# Side-chain replacements in a nanobody directed at ribosomal protein bS20

Target, the bacterial small ribosomal subunit protein bS20: MAHHKSAIKRIRTEQKARSRNRYYKRRVKEAIKSVLSSQNKEEALENFKRTVSLLDKLVNKRIFHRNKAANRKAKLARYINSLEQ

Starting binder, a nanobody (VHH): QVQLVESGGGVVQPGRSLRLSCAASGFTSSPDIMGWYRQAPGKQRELVARILVDDDITNYADSVKGRFTISRDNSKNTMYLQMNSLKPEDTAVYYCAAHAISPRGGYRVHWGQGTQVTVSS

Backbone model:
Amino acid sequence: MAHHKSAIKRIRTEQKARSRNRYYKRRVKEAIKSVLSSQNKEEALENFKRTVSLLDKLVNKRIFHRNKAANRKAKLARYINSLEQ
Amino acid sequence: QVQLVESGGGVVQPGRSLRLSCAASGFTSSPDIMGWYRQAPGKQRELVARILVDDDITNYADSVKGRFTISRDNSKNTMYLQMNSLKPEDTAVYYCAAHAISPRGGYRVHWGQGTQVTVSS
């Protein structure tokens, strides 16, 4: 496997994809954390919009499953709607 | 009936540790978010720590960062707050909270009864 040119190319492609996926997963975690750490509903909504945009982008890139992104959006939306002003 | 029961509070000297537990029962679906809040005499209730349940994303008040750790035991439906390096300023009633759909279908924050933590020399 390692001596075959196609196997070496596959290993490098997989390493590149894993690094990209780790980067975007970290960005999603920070975006969600920004919603949870917001001091008021207005700030939470602004951070939520950015989080939704990121999740939608990652679904289009096939880095995130659509159902997983939808579940996270719904959870955060319910949280924001439970906040006072 | 949804129920959150805190335990583990007590009286300790500064610099010591305590571990709070919150046992959850009666939920028809898993909470979205769980957390710990505290209220000192004469002060408003404040956030201490929060966790997004399935994603394990946490948020801490600045005053407790590096000293307190929120965690969950999925098998026991229990949330914990490990409190290290306790200070007199941490003296408060500590409340467990959960953001979830109630058995009657409304989404709301569910609160426990609270457990007293007193840090004094």

Numbering runs sequentially along each chain and follows no antibody scheme. Every structure and binding effect described here is predicted by computation, not measured.

The site spans two helical stretches of the target, one bearing K29, I32, K33, L36 and S37, the other R72, K75, R78, Y79 and S82. It thus combines positive charge with nonpolar surface. The starting binder meets it with D32 and I33 in CDR1, R50, L52, D55, I57 and N59 in CDR2, and H99 and Y107 in CDR3. Each variant is made from, and compared with, the best design so far, called the incumbent.

1. R50L is predicted to be advantageous. In CDR2, the binder's arginine lies against target Y79 and hydrogen-bonds both to that residue and to the backbone of target L36. Leucine gives up the hydrogen bonds and rests against L36 and Y79. A compact nonpolar side chain plausibly suits this hydrophobic pair well enough, in this setting, to offset the lost bonds. The variant becomes the incumbent.

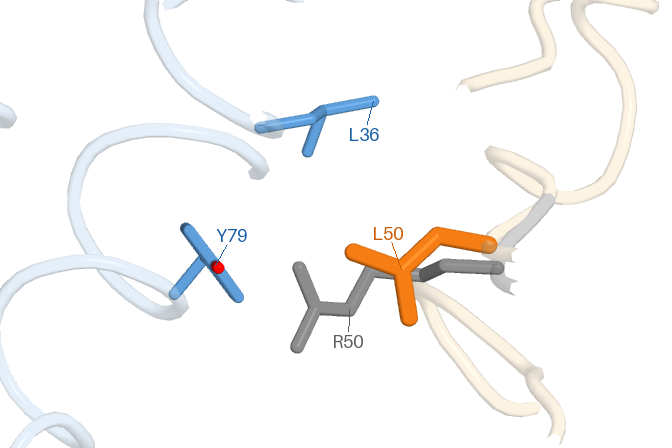
R50L beside target L36 and Y79, with the old side chain in gray, the new one in orange and target residues in blue. These views use one predicted model apiece and draw its polar contacts as dashes; some don't hold up in repeat predictions, and the text doesn't count them.

2. D55L is predicted to be damaging. The CDR2 aspartate forms salt bridges with target R72 and K75, whereas leucine only leans on R72. Binder D54 picks up a bridge to K75, but the backbone of binder V53 loses its hydrogen bond to that lysine. The likely cost is the removal of a negative charge from between two basic side chains. The replacement is dropped.

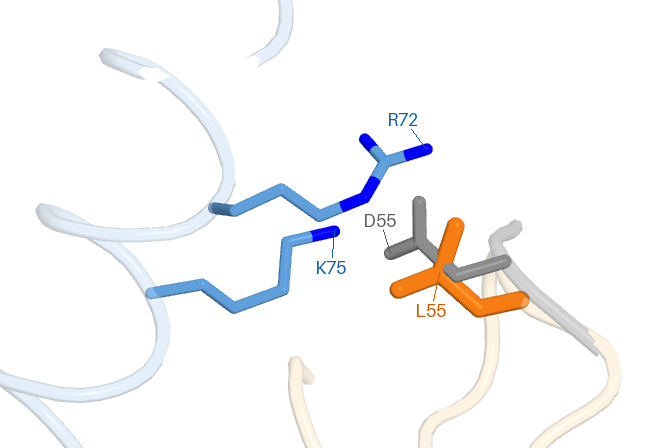
D55L with target R72 and K75.

3. For D55Q+H99Q+Y107I, the predicted effect is severely damaging. In the incumbent, D55 pairs with target R72 and K75, while in CDR3 H99 meets target Y79 and Y107 meets target R78 and S82. The variant cannot be placed reliably on the target, so its contacts are unknown. Removing a charge and two rings may weaken both loops at once, but no single replacement can be blamed. The incumbent stands.

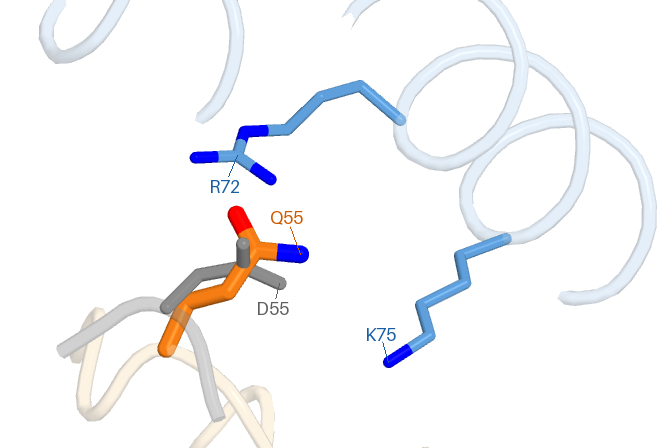
The D55Q replacement with target R72 and K75.

4. D54E is predicted to be tolerated, with no clear change. This CDR2 residue only grazes target K75, whether as aspartate or as the longer glutamate. Keeping the charge at a marginal contact apparently leaves little to gain or lose, and D54 stays.

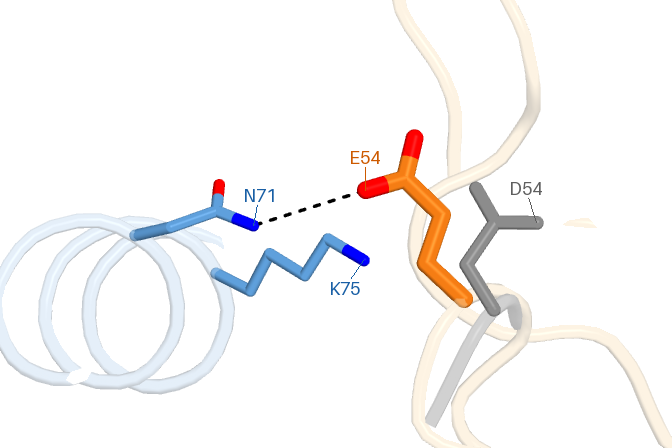
D54E near target N71 and K75.

5. The replacement I57M is predicted to be damaging. Both side chains at this CDR2 position lie against target K29, I32 and K33. Nearby, binder L50 loses contact with target Y79, and binder N59 trades its packing against target S37 for a hydrogen bond. These shifts do not clearly explain the result, though branched isoleucine may fit the helix surface better than flexible methionine does. I57 is retained.

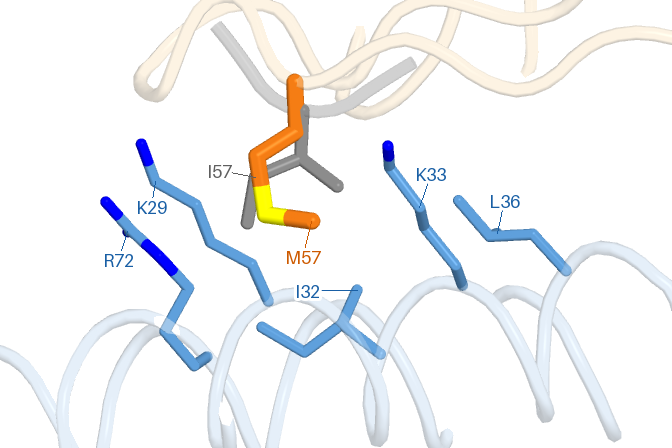
I57M among target K29, I32, K33, L36 and R72.

6. A damaging effect is predicted for D32Y. The CDR1 aspartate touches target K75 and forms a salt bridge with target R78. Tyrosine reaches both residues but has no charge with which to keep the bridge. Ring contact appears to be a poor exchange for charge pairing at this basic patch, and the variant is set aside.

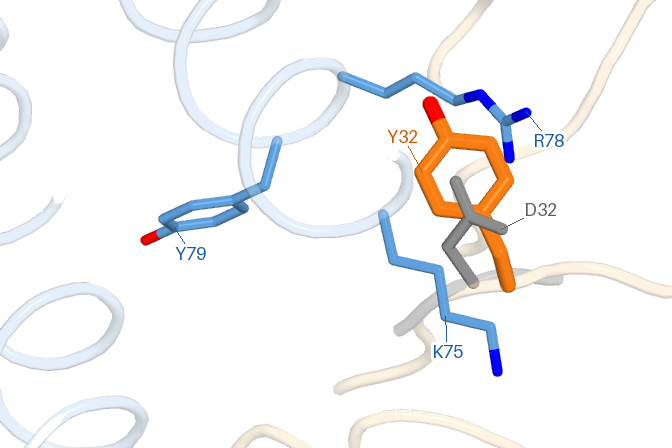
D32Y with target K75, R78 and Y79.

7. Y107E is predicted to be damaging. The CDR3 tyrosine lies against target R78 and S82, whereas glutamate finds no lasting partner. A new salt bridge from binder D54 to target K75 and new packing of binder I101 against R78 do not compensate. The position probably benefits from the broad surface of a ring, and a nearby arginine does not guarantee that an acid will pair with it. Y107 is kept.

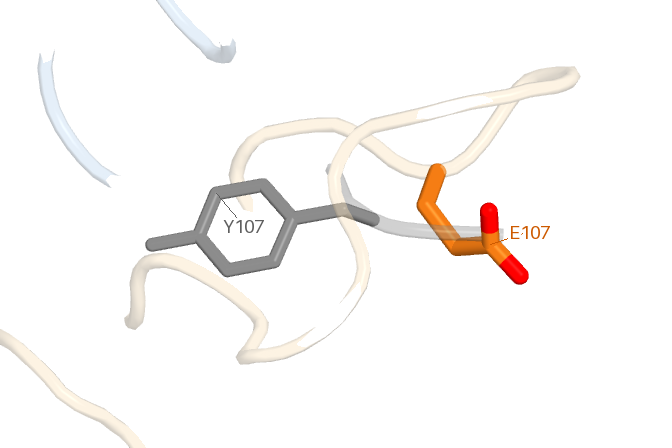
Y107E, with the old binder overlaid on the new pose and no target residue near enough to draw.

8. With I33M, the prediction is a tolerated replacement that brings no gain. In the incumbent this CDR1 isoleucine contacts target Y79, and methionine reaches target L36 as well. Binder L52 also gains L36, while binder L50 loses Y79 and binder N59 loses its packing against target S37. Gains and losses may cancel. The same two losses accompany I57M, so they do not by themselves mark a poorer design. The incumbent is unchanged.

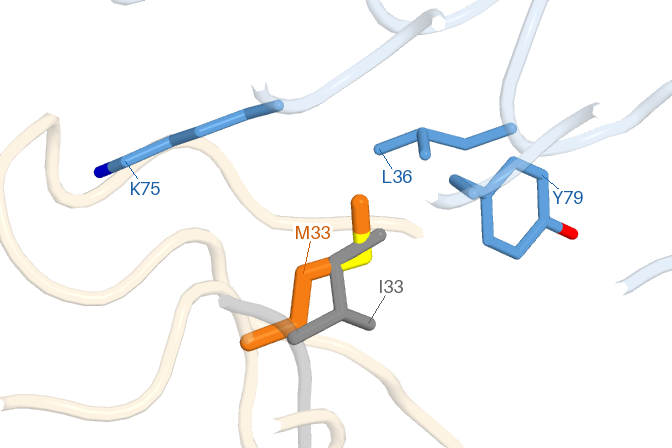
I33M with target L36, K75 and Y79.

9. T58D is predicted to be tolerated, leaving the design about level. Threonine and aspartate at this CDR2 position both make only glancing contact with target K33. The added negative charge forms no salt bridge, which may be why it earns nothing even on so basic a target. It is not carried forward.

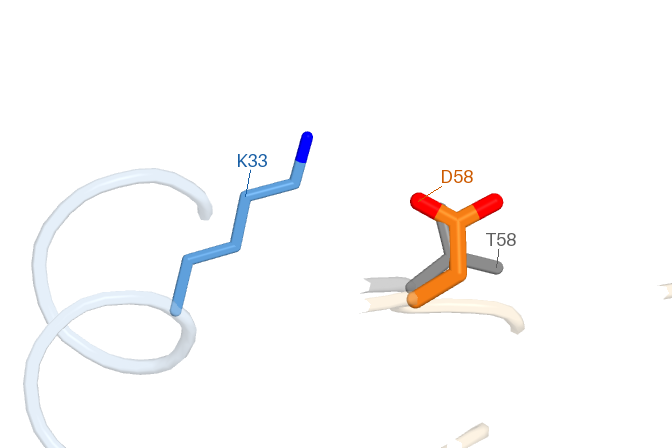
T58D near target K33.

10. The combination D55N+I57Y+Y107R is predicted to be severely damaging. It neutralizes the acid that pairs with target R72 and K75, enlarges the residue lying on target K29, I32 and K33, and puts a positive charge where tyrosine meets target R78 and S82. No dependable binding arrangement emerges. Lost charge pairing, crowding and repulsion are all plausible causes, but they cannot be separated here. None of the replacements is kept.

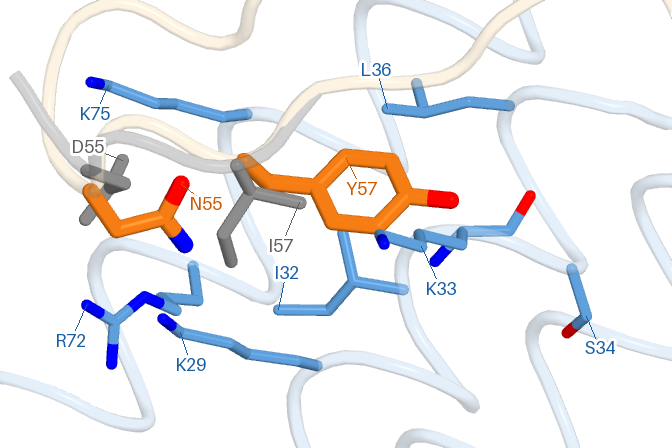
I57Y and D55N, with the variant overlaid on the earlier design's pose, near target residues including K29, I32, K33, R72 and K75.

11. Together, D32N+D55E+H99F are predicted to be damaging. Binder N32 still touches target K75 but lacks the bridge to target R78. Binder E55 bridges to target R72 and no longer to K75, and F99 lies against target Y79 as histidine does. As with D55L, binder D54 takes up the K75 bridge and binder V53 loses its backbone hydrogen bond. Weaker charge pairing is a reasonable explanation, although no replacement is isolated. The incumbent remains.

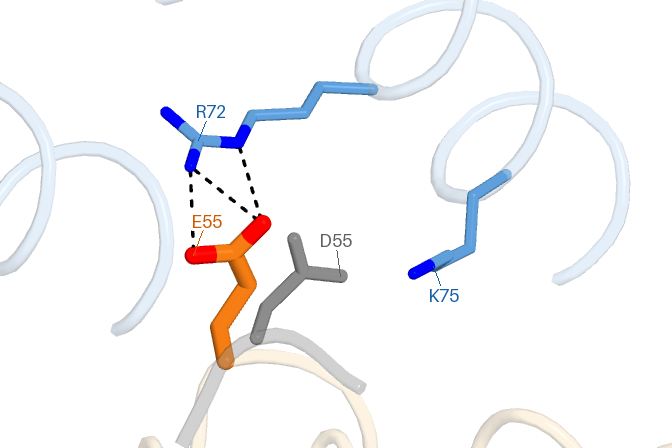
The D55E replacement with target R72 and K75.

12. D32E+D55M+I57D is predicted to be severely damaging, and the binder sits differently on the target. Binder E32 bridges to target K75 in place of R78, and M55 touches target R72 with neither of the former salt bridges. Binder D57 pairs with target K29 but gives up I32 and K33. New salt bridges in a shifted pose seem not to make up for the original charge pairs and nonpolar packing. The variant is discarded.

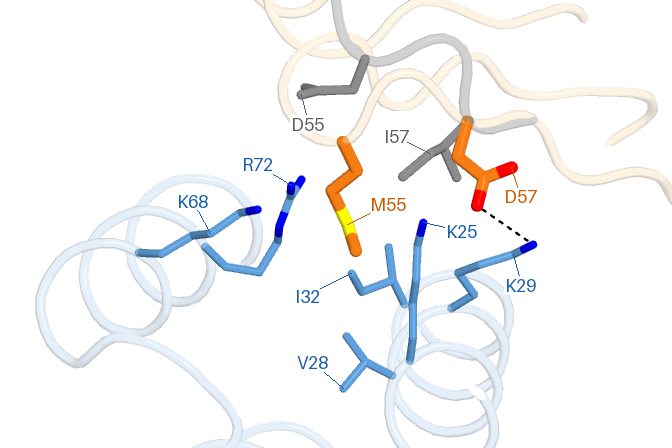
I57D and D55M, with the old binder overlaid on the new pose, beside target K25, V28, K29, I32, K68 and R72.

13. L52F is predicted to be advantageous. Leucine at this CDR2 position contacts only target K75, while phenylalanine reaches target I32, R72, K75 and L76, spanning both helical stretches. Binder D54 gains packing against R72 and K75 and a salt bridge to R72, although K75 loses its bridge to binder D55 and its hydrogen bond to the binder V53 backbone. The larger ring probably fills nonpolar space that leucine leaves open. This variant, carrying L50 and F52, becomes the incumbent.

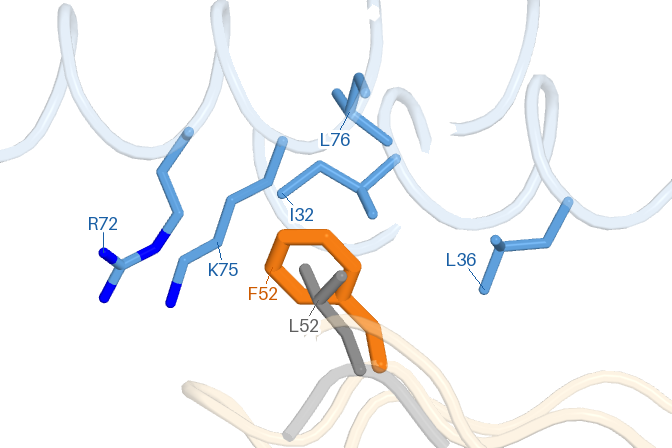
L52F among target I32, L36, R72, K75 and L76.

14. I33V is predicted to be tolerated, with little net effect. Although smaller, valine contacts target L36 as well as Y79, where isoleucine meets only Y79. Binder H99 gains a hydrogen bond to target S82, and binder L50 loses contact with Y79. Taken with I33M, this suggests that position 33 accepts nonpolar side chains of several shapes. The incumbent keeps I33.

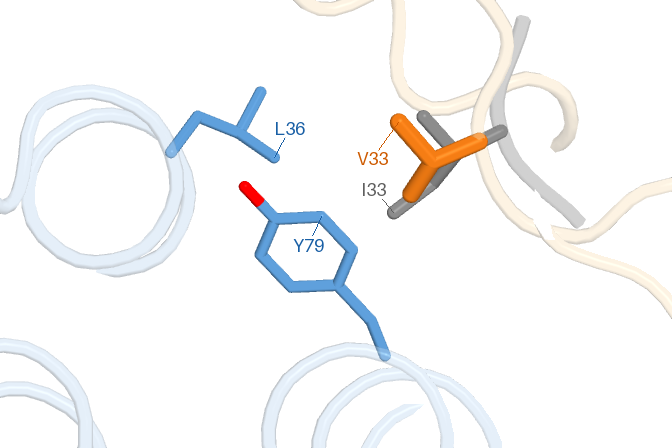
I33V with target L36 and Y79.

15. D54E, now made alongside F52, is predicted to be tolerated without benefit. In this incumbent D54 is well engaged, forming salt bridges with target R72 and K75. Glutamate keeps both bridges and adds a hydrogen bond to target N71, but no longer packs against K75. Binder H99 gains a hydrogen bond to target S82, while binder D55 loses its packing against R72. Either acid appears to serve, and D54 is retained.

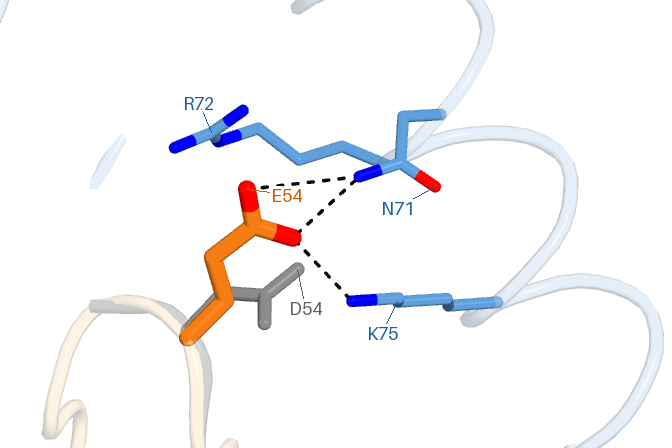
D54E with target N71, R72 and K75.

16. For S29V+I33V+L50R, the predicted effect is advantageous. Binder residue 29, in CDR1, has no stable target contact before or after, and V33 adds target L36 to its contact with Y79. The restored R50 lies against both of those residues, as leucine does, and also hydrogen-bonds to Y79 and to the backbone of target L36 and S38. Binder F52 gains L36, and binder H99 bonds to target S82. Arginine fares worse than leucine in variant 1, so its value may depend on neighbors such as F52 and V33, but the gain cannot be assigned to any one replacement. All three pass into the new incumbent.

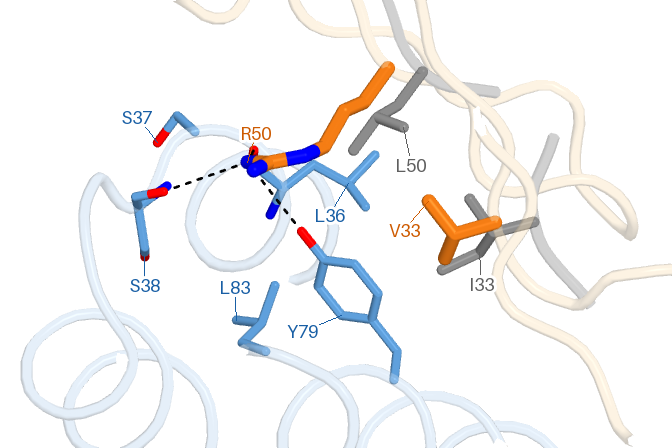
L50R and I33V with target L36, S37, S38, Y79 and L83.

17. I101S is predicted to be tolerated and essentially neutral. Neither isoleucine nor serine at this CDR3 position keeps a contact with the target, which probably explains why the change in size and polarity matters so little. The replacement is not adopted.

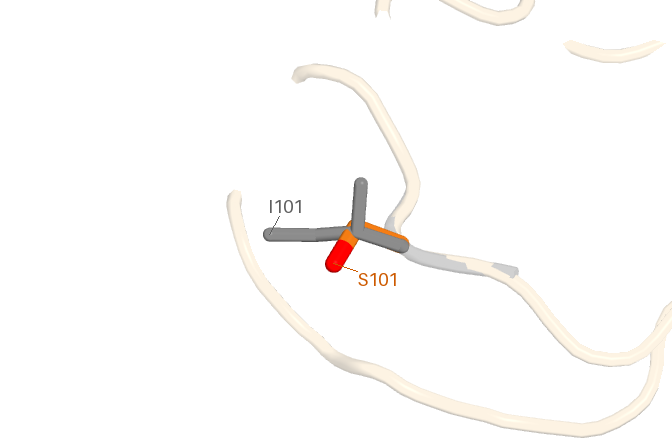
I101S, with no target residue near enough to draw.

18. A damaging effect is predicted for D32N+D55E+I57N, and the binder adopts another pose. Binder residue 32 leaves target K75 and R78 and only brushes target K33. Binder E55 loses the bridge to target R72 and finds no steady substitute, while N57 leaves target K29, I32 and K33 for a faint contact with target Q39. Because the whole binder moves, these losses cannot be read as separate local effects. The incumbent stands.

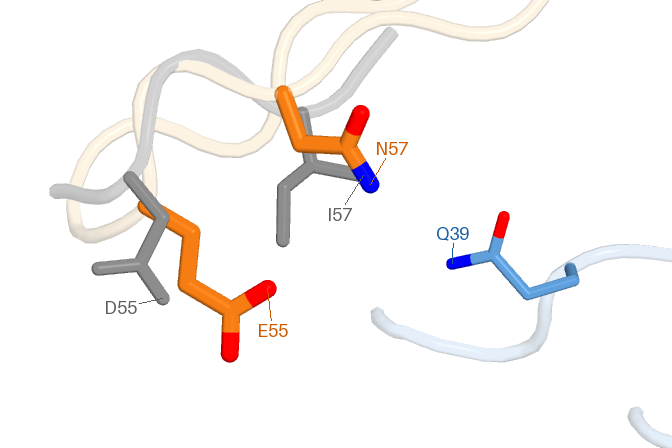
I57N and D55E, with the old binder overlaid on the new pose, near target Q39.

The best design overall is variant 16: QVQLVESGGGVVQPGRSLRLSCAASGFTVSPDVMGWYRQAPGKQRELVARIFVDDDITNYADSVKGRFTISRDNSKNTMYLQMNSLKPEDTAVYYCAAHAISPRGGYRVHWGQGTQVTVSS

It differs from the start by S29V+I33V+L52F, position 50 having returned to arginine. It is predicted to be far better than the starting binder, and its interface is modelled with confidence.

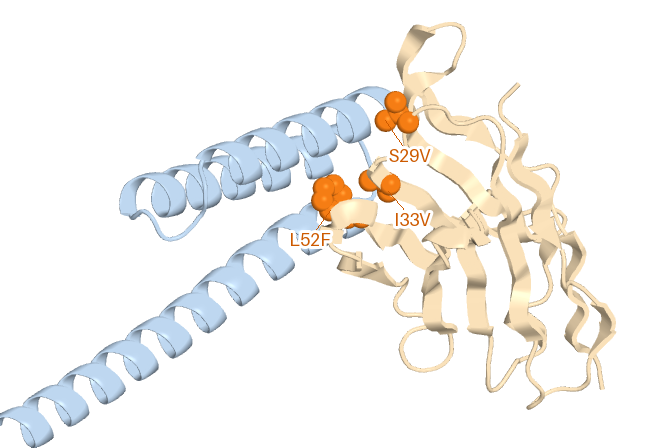
The final complex, with the target in pale blue, the binder in pale orange and the side chains that differ from the start as orange spheres.

Against this target, the predictions favor a binder that covers the nonpolar surface of both helical stretches and sets acids against the basic residues around it. The clearest preference is for phenylalanine over leucine at binder position 52, where the ring reaches target I32, L36 and L76 as well as R72 and K75. Isoleucine is favored at 57, against target K29, I32 and K33, and tyrosine at 107, against target R78, Y79 and S82. Target L36 and Y79 are covered by a nonpolar residue at 33, where valine, isoleucine and methionine are comparable, and by position 50. Leucine is preferred there in the starting context, whereas the best design has an arginine that both packs and hydrogen-bonds. Binder N59, H99 and V109 complete the interface, though none is tested alone.

For charge pairing, the predictions favor aspartate at binder position 32, facing target R78, aspartate at 55, facing target R72, and either acid at 54, facing R72 and K75. They disfavor trading the acids at 32 or 55 for uncharged bulk, putting methionine at 57 or glutamate at 107, and altering several of positions 32, 55, 57 and 107 together, which can shift or unsettle the whole pose. The replacements tried at peripheral positions 58 and 101 bring no predicted benefit.